# Mutating a minibinder against a TrmB domain protein

The target was the transcription regulator TrmB N-terminal domain-containing protein from unclassified Theionarchaea.

Target sequence: MTSDLDKAFIEEFGALSLDIQANELQGKIQMFFRLIKQKVSLKELAETFGVKNQEIDAAMENFRVLGIVEEIHEKGAPVYVFKGYPPEMKEIVELFPERKKKLKSSVKNLQLLVEKARKEGHNVDKYVAVLEAVNQDFGISE

Starting minibinder sequence: SRFERLRGIVDEFIERHRGTRAGRFAERIRAILDELAPNRDDPEFEAAVERAAEAWARYLFRNFL

Co-folded model of the target and the binder:
Amino acid sequence: MTSDLDKAFIEEFGALSLDIQANELQGKIQMFFRLIKQKVSLKELAETFGVKNQEIDAAMENFRVLGIVEEIHEKGAPVYVFKGYPPEMKEIVELFPERKKKLKSSVKNLQLLVEKARKEGHNVDKYVAVLEAVNQDFGISE
Amino acid sequence: SRFERLRGIVDEFIERHRGTRAGRFAERIRAILDELAPNRDDPEFEAAVERAAEAWARYLFRNFL
Repeated sequence: MTSDLDKAFIEEFGALSLDIQANELQGKIQMFFRLIKQKVSLKELAETFGVKNQEIDAAMENFRVLGIVEEIHEKGAPVYVFKGYPPEMKEIVELFPERKKKLKSSVKNLQLLVEKARKEGHNVDKYVAVLEAVNQDFGISE
Repeated sequence: SRFERLRGIVDEFIERHRGTRAGRFAERIRAILDELAPNRDDPEFEAAVERAAEAWARYLFRNFL
């Protein structure tokens, strides 16, 4: 994590995932993929989040089932590549308006932080791009 | 209807994820919906559909968000 806004994005999605279904680490790792690195080792994730390797492995197995993450091996060690969300996720989110509302609320919270950073003179292009990708993956627009 | 939309999306999910644990979970949801289908006039029908939808939502959001 390299900036306060990076941390805020990661923490927001951790809190969102905890609120929706009690897996804070998965939400943080999803945002890490979107914002920091699309390709990352198991070791780096465990070090970044201060958790055991087996916690990362379990979270990545969940993502692997839907093809959100691909696991490859480099020098005998697991490396994960973020592939994004499948197209049916939009329709699934739409079936559950309370969860959709919580997703929209988190995006709004982050948009406010992005606008504050923009007014302070920071380049926010990557954060805008991340929020656009989230909106598209889950079908949440205004 | 919510029943028909839910069943349609579950069917599509099963097709895309056949052979995975997510696909197998969706097959169990589909079996519940199939059992409910002839009972549309039951006063408990909509509540039962909602319980199936919620079980599927908890599984999906727990594992994939």

Every structure and effect on binding described here is a computational prediction, presumably a reasonable guess, and none was measured.

## The end of helix 3 and the face of helix 1

The first candidate put methionine in place of the binder's Arg62, a helix 3 residue whose backbone hydrogen-bonded to the target's Gln21 and Gln26. Predicted binding was much weaker, and the starting design remained the parent sequence. The mutant could not be placed reliably on the target. Methionine can make the same backbone bonds, so the old contacts did not explain the loss.

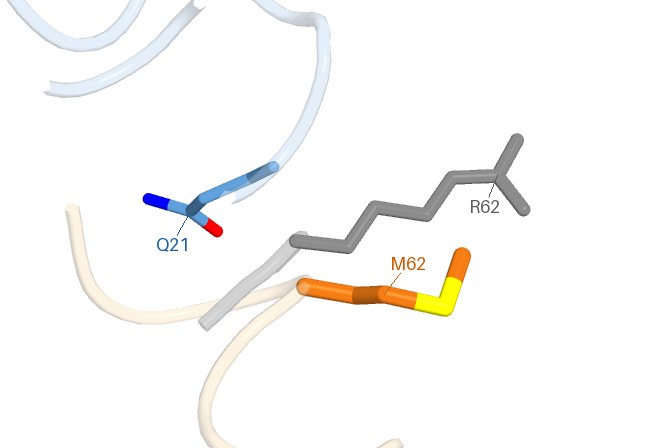
Methionine in place of Arg62 near the target's Gln21, with the old side chain gray, the new one orange and target residues blue. These views use one predicted model apiece and draw its polar contacts as dashes; the description keeps to bonds found in a majority of the models.

Further back along helix 3, glycine was tried in place of Ala57, whose methyl group rested on the target's Phe96. This mutation was predicted to strengthen binding greatly, and it became part of the parent sequence. Gly57 only grazed the target's Phe96 and Arg99. Glycine usually costs a helix some stability, but removing the methyl group may have let this helix settle more comfortably against the target.

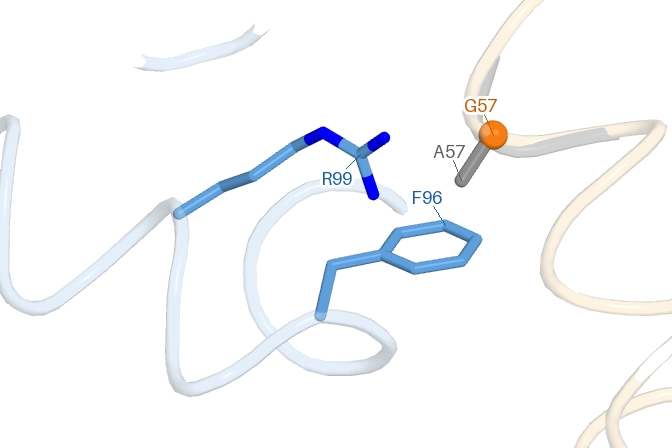
Glycine in place of Ala57, with the target's Phe96 and Arg99.

On helix 1, Ile9 lay against the target's Glu91 and Leu95. With histidine in place of Ile9, predicted affinity was far lower, and the mutation was dropped. No dependable bound arrangement emerged. A flat, polar ring was probably a poor substitute for a branched hydrocarbon against a leucine.

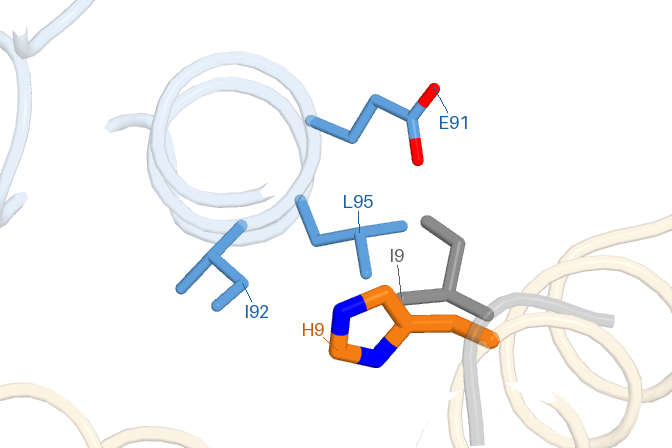
Histidine in place of Ile9, with the target's Glu91, Ile92 and Leu95.

## The binder's C-terminus

The next candidate carried phenylalanine in place of Leu65, the binder's terminal residue, which in the parent sequence leaned on the target's Phe138. Predicted binding was stronger, so Phe65 was kept alongside Gly57. The ring retained that contact and also reached the target's Leu16, Ile20, Ala22 and Leu103, while its backbone hydrogen-bonded to the target's Gln30 and Tyr85. The larger side chain appeared to fill a hydrophobic pocket that leucine had only partly occupied.

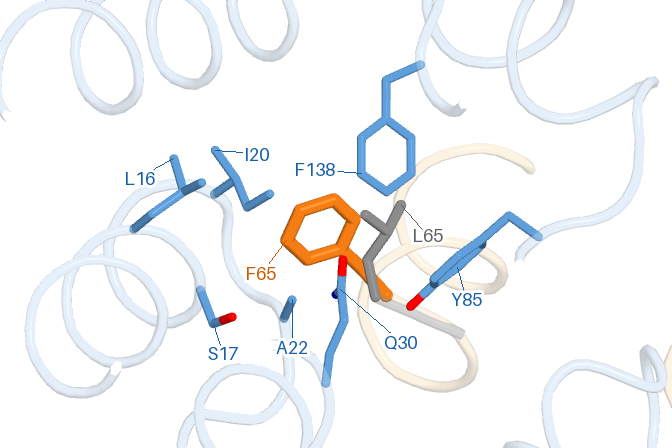
Phenylalanine in place of Leu65, with target residues including Leu16, Ile20, Ala22 and Phe138.

Its neighbor Phe64 covered the target's Asn62, Val65 and Leu66 and made a backbone hydrogen bond to the target's Tyr85. Lysine in place of Phe64 was predicted to impair binding severely and was discarded. The binder's position on the target became uncertain. The likely cause was the exchange of a broad nonpolar ring for a flexible, charged chain over a largely hydrophobic patch.

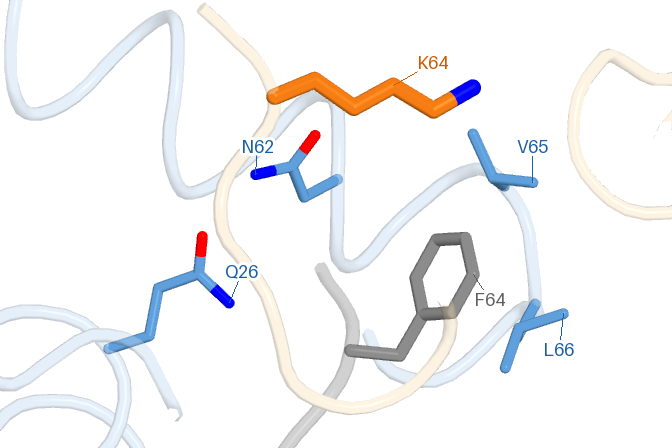
Lysine in place of Phe64, laid onto the parent's pose, with the target's Gln26, Asn62, Val65 and Leu66.

Isoleucine was then tested in place of Phe65, the ring seated among the target's Leu16, Ile20, Ala22, Leu103 and Phe138. Predicted affinity fell sharply, and phenylalanine stayed. Of those partners, isoleucine retained only Ile20 and Phe138, and its backbone bonded to the target's Ser17 instead of Gln30 and Tyr85. New contacts from the binder's Arg58 to the target's Gln21, and from the binder's Asn63 to the target's Asn62, did not compensate. Isoleucine was probably too short to fill the pocket.

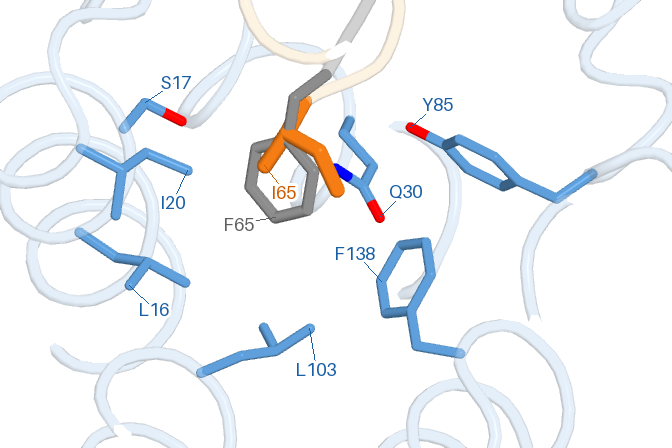
Isoleucine in place of Phe65, with target residues including Leu16, Ser17, Ile20, Leu103 and Phe138.

## The charged side chains of helix 3

By this stage the binder's Arg62 only brushed the target's Gln21, Ala22 and Asn23. Phenylalanine in place of Arg62 was predicted to weaken binding greatly and was not retained. As with methionine, no convincing complex formed in the model. Both replacements were nonpolar, which suggested a need for charge or polarity here, although such faint contacts could not show why.

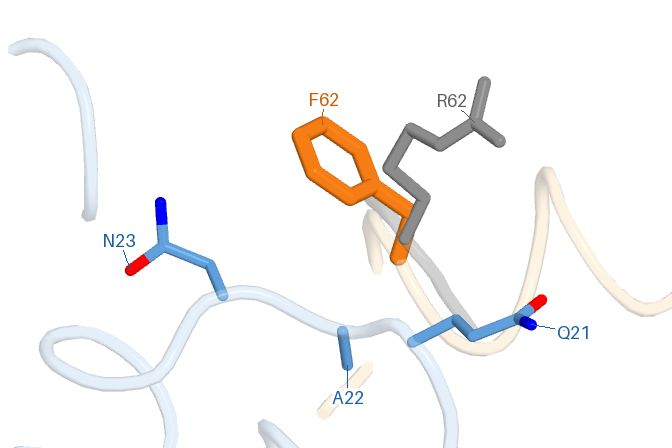
Phenylalanine in place of Arg62, with the target's Gln21, Ala22 and Asn23.

Another candidate had arginine in place of Glu54, which formed a salt bridge with the target's Arg99. Predicted binding was far weaker, leaving the parent sequence unchanged. The mutant had no well-defined position on the target. Reversing the charge presumably turned an attraction into a repulsion between arginines.

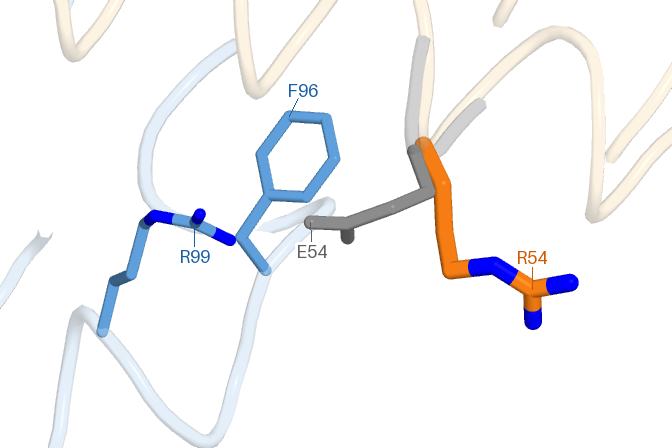
Arginine in place of Glu54, with the target's Phe96 and Arg99.

## Arginines on helices 1 and 2

Near the start of helix 1, Arg5 lay across the target's Leu95. Tyrosine in place of Arg5 gave a much lower predicted affinity and was set aside. Tyr5 still touched that leucine, and the binder's Leu6 now did too, so the contacts offered no clear explanation. Losing a positive charge near the target's acidic Glu91 and Glu94 may have contributed.

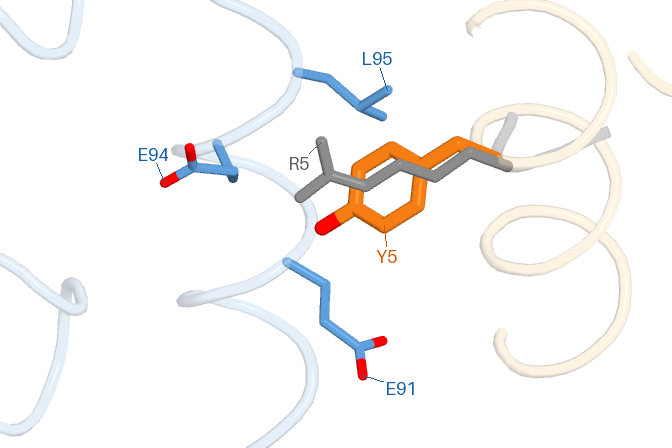
Tyrosine in place of Arg5, with the target's Glu91, Glu94 and Leu95.

On helix 2, isoleucine was introduced in place of Arg21, which hydrogen-bonded to the target's Asn62 and rested on its Val65. The mutation was predicted to impair binding heavily, and arginine was retained. Ile21 made no consistent contact with the target. Arginine combines a long hydrocarbon stem with a hydrogen-bonding tip, and isoleucine seemed to lack both the reach and the polarity needed.

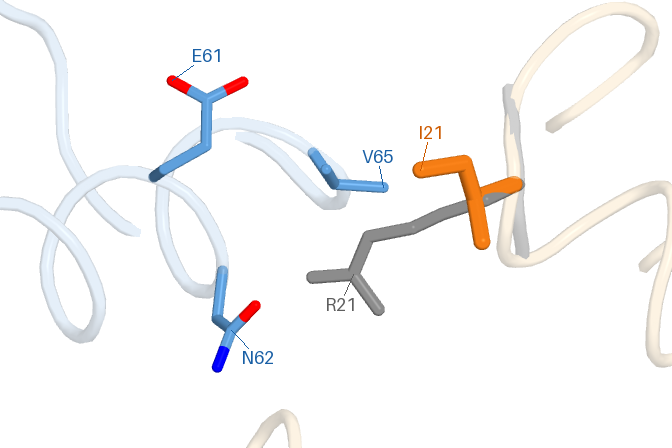
Isoleucine in place of Arg21, with the target's Glu61, Asn62 and Val65.

Back on helix 1, Arg16 lay along the target's Glu88 and formed a salt bridge with it. With histidine in place of Arg16, predicted binding was much weaker, and this candidate went no further. Histidine still touched the glutamate and hydrogen-bonded to it, but the salt bridge was gone, as was the contact between the binder's Phe65 and the target's Ala22. A shorter, mostly neutral side chain probably could not replace the charge pairing.

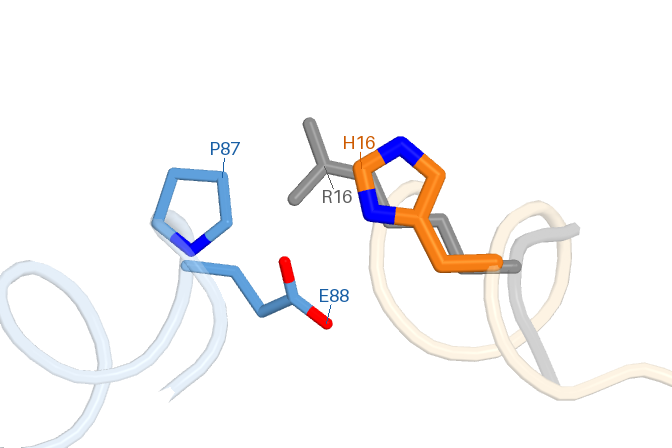
Histidine in place of Arg16, with the target's Pro87 and Glu88.

## Helix 3 and the terminal pocket

The following candidate placed tyrosine in place of Phe61, whose ring nestled among the target's Ile20, Val93, Phe96 and Arg99. Predicted affinity was lower, so Phe61 remained. Tyrosine lost the contact with Val93 but held the others. Its hydroxyl group may have been awkward to accommodate in these mostly nonpolar surroundings.

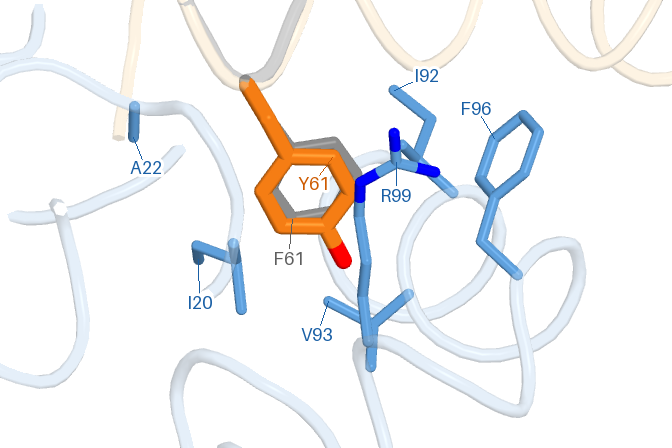
Tyrosine in place of Phe61, with target residues including Ile20, Val93, Phe96 and Arg99.

One helical turn earlier, Arg58 made only glancing contact with the target's Arg99. Tyrosine in place of Arg58 was predicted to weaken binding and was not carried forward. The new ring settled against the target's Gln21, and the contacts alone did not account for the decline.

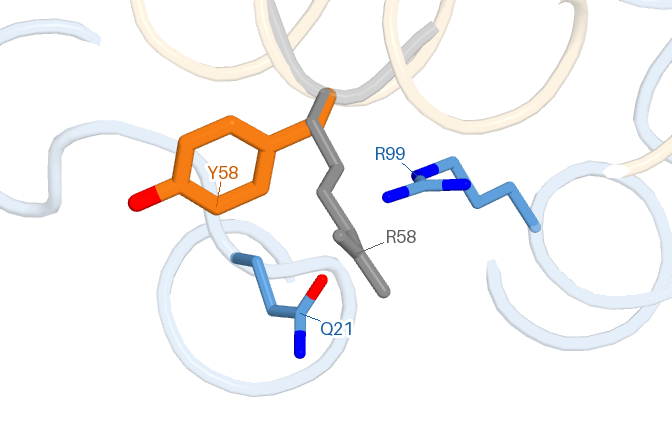
Tyrosine in place of Arg58, with the target's Gln21 and Arg99.

At the C-terminus, tyrosine was tried in place of Phe65, which filled the target's pocket between Leu16 and Phe138 and made backbone hydrogen bonds to its Gln30 and Tyr85. Predicted binding was far weaker, and the parent sequence again kept phenylalanine. Tyrosine touched the same pocket residues plus the target's Phe13 and Ser17, and the binder's Arg16 gained a contact with the target's Pro87. However, the backbone hydrogen bonds disappeared. Making room for the hydroxyl may have displaced the terminus, at a cost that extra packing could not repay.

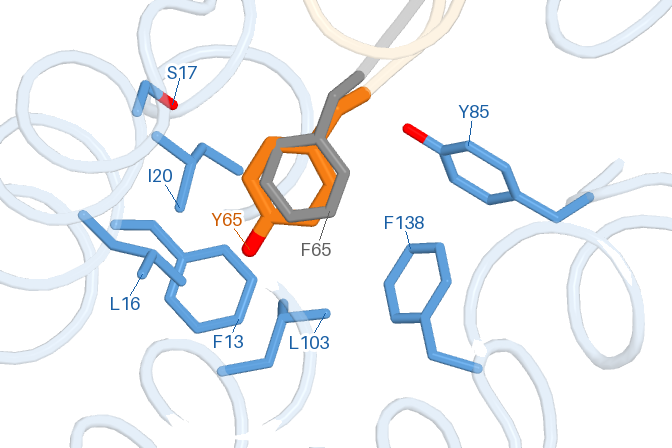
Tyrosine in place of Phe65, with target residues including Phe13, Leu16, Ser17, Ile20 and Phe138.

## The N-terminus beside the target's Leu95

The binder's Arg2 hydrogen-bonded to the backbone of the target's Leu95. A candidate with tryptophan in place of Arg2 had lower predicted affinity and was dropped. Tryptophan lay against the leucine but did not preserve the hydrogen bond, apparently an unfavorable trade.

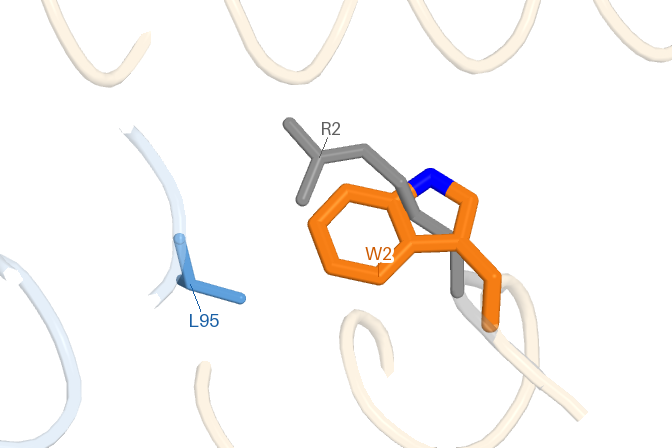
Tryptophan in place of Arg2, with the target's Leu95.

Tyrosine in place of Arg2 altered the same link to the backbone of the target's Leu95. It was predicted to improve binding, and Tyr2 joined Gly57 and Phe65 in the parent sequence. Tyrosine both kept the hydrogen bond and rested on the leucine. The binder's Leu6 also reached that leucine, although its Phe61 lost touch with the target's Val93. Comparison with tryptophan suggested that a ring helped here when it also supplied a well-placed hydrogen-bond donor.

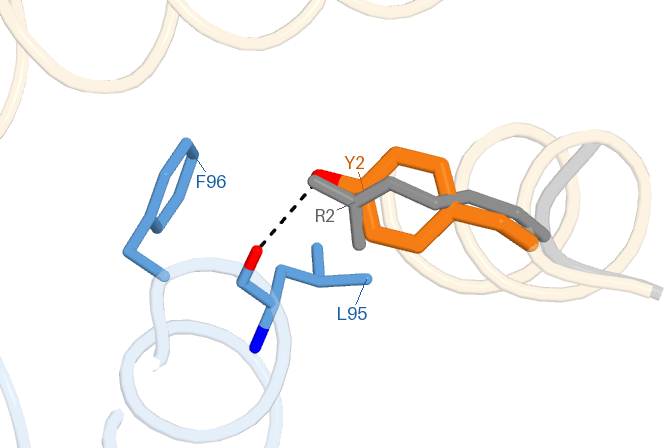
Tyrosine in place of Arg2, with the target's Leu95 and Phe96.

## Around the target's Glu91 to Phe96

On helix 3, phenylalanine was put in place of Gly57, which scarcely met the target's Phe96 and Arg99. This was predicted to weaken binding greatly, so glycine stayed. The new ring pressed on both residues, and the binder's Ala53 also reached Phe96. Meanwhile the binder's Phe61 lost those same partners and touched the target's Met89. Bulk at position 57 seemed to displace a more useful neighbor, consistent with glycine's advantage over alanine.

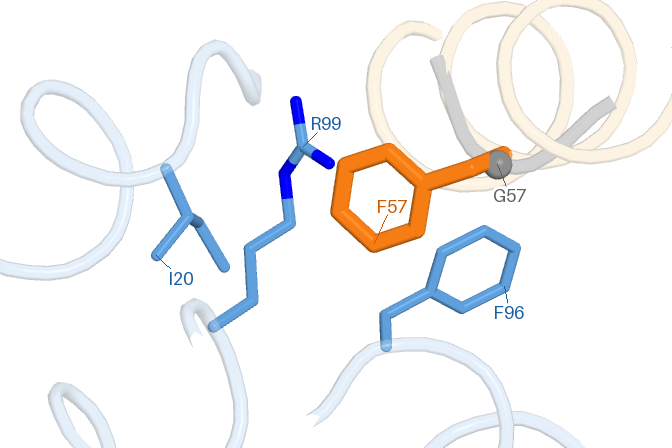
Phenylalanine in place of Gly57, with the target's Ile20, Phe96 and Arg99.

On helix 1, Glu12 sat close to the target's similarly charged Glu91. Arginine in place of Glu12 left predicted binding essentially unchanged and was not adopted. It did form a salt bridge with Glu91, and the binder's Phe61 regained contact with the target's Val93. Water may have screened these charges enough that neither the repulsion nor the attraction mattered much.

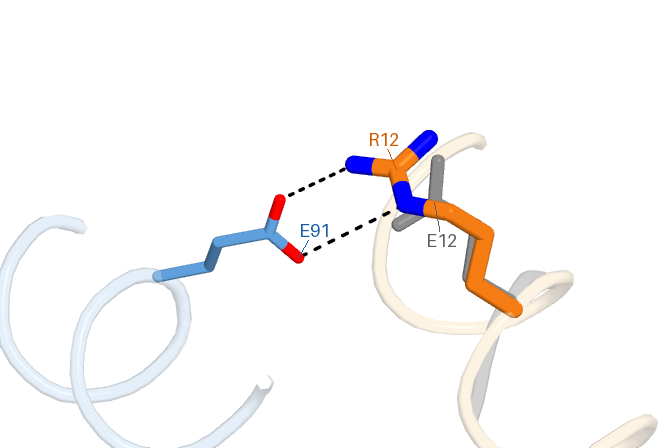
Arginine in place of Glu12, with the target's Glu91.

Leucine was also tested in place of Trp56, a helix 3 residue that lay against the target's Ile92. Predicted affinity was much lower, and tryptophan was kept. Leu56 no longer reached Ile92 and only skimmed the target's Phe96. The binder's Leu6 lost the target's Leu95, while its Phe61 recovered the target's Val93. The smaller side chain probably left a gap, and may also have loosened the packing between the binder's helices.

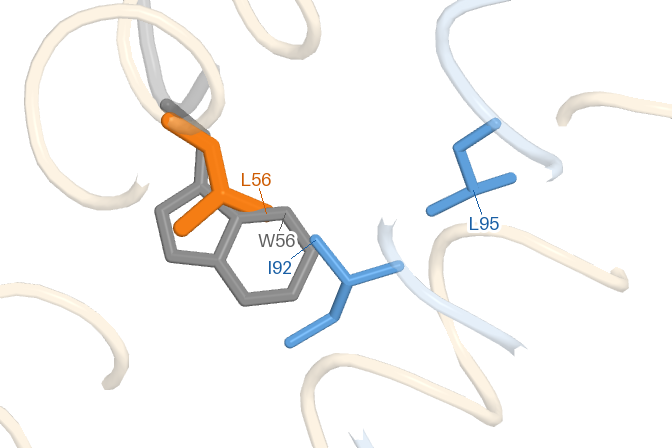
Leucine in place of Trp56, with the target's Ile92 and Leu95.

## What this target wants from a binder

The best design carried tyrosine in place of Arg2, glycine in place of Ala57 and phenylalanine in place of Leu65. Its predicted binding was much stronger than that of the starting design, and its interface was modelled with confidence.

Final minibinder sequence: SYFERLRGIVDEFIERHRGTRAGRFAERIRAILDELAPNRDDPEFEAAVERAAEAWGRYLFRNFF

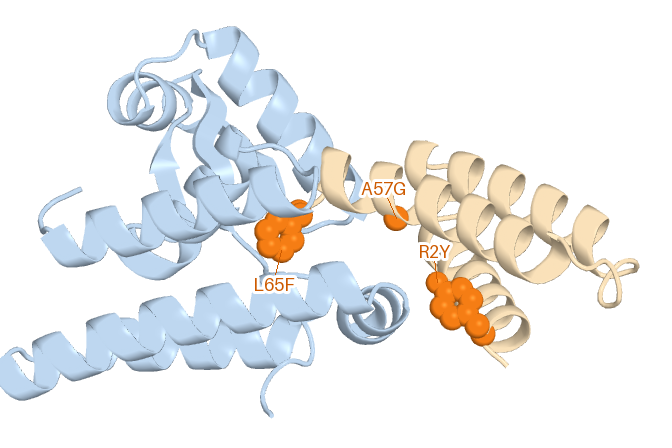
The whole final complex, with the target pale blue, the binder pale orange and the side chains that differ from the start as orange spheres.

The predictions favored a hydrophobic center built on the binder's aromatic residues. Phe65 filled the pocket lined by the target's Phe13, Leu16, Ile20, Ala22, Leu103 and Phe138, with its backbone bonded to the target's Gln30 and Tyr85. The binder's Phe64 covered the target's Val65 and Leu66, its Phe61 met the target's Ile20, Phe96 and Arg99, and its Trp56 lay on the target's Ile92. Glycine was preferred at binder position 57, probably because it left room for this packing. Beside the target's Leu95, the predictions favored nonpolar Ile9 and the combined ring and hydrogen bond of Tyr2.

Around that center, they favored the binder's Glu54 opposite the target's Arg99, its Arg16 opposite the target's Glu88, and its Arg21 reaching the target's Asn62. Arginine was also preferred at binder positions 5, 58 and 62, for less evident reasons, while position 12 accepted either charge.

The changes to avoid, according to the predictions, were a hydroxyl on Phe61 or Phe65, smaller side chains at 56 or 65, bulk at 57, a polar or charged residue at 9 or 64, and loss of the salt bridges at 16 and 54. Added contacts alone were a poor guide, especially when they came at the expense of an existing hydrogen bond or a neighbor's fit.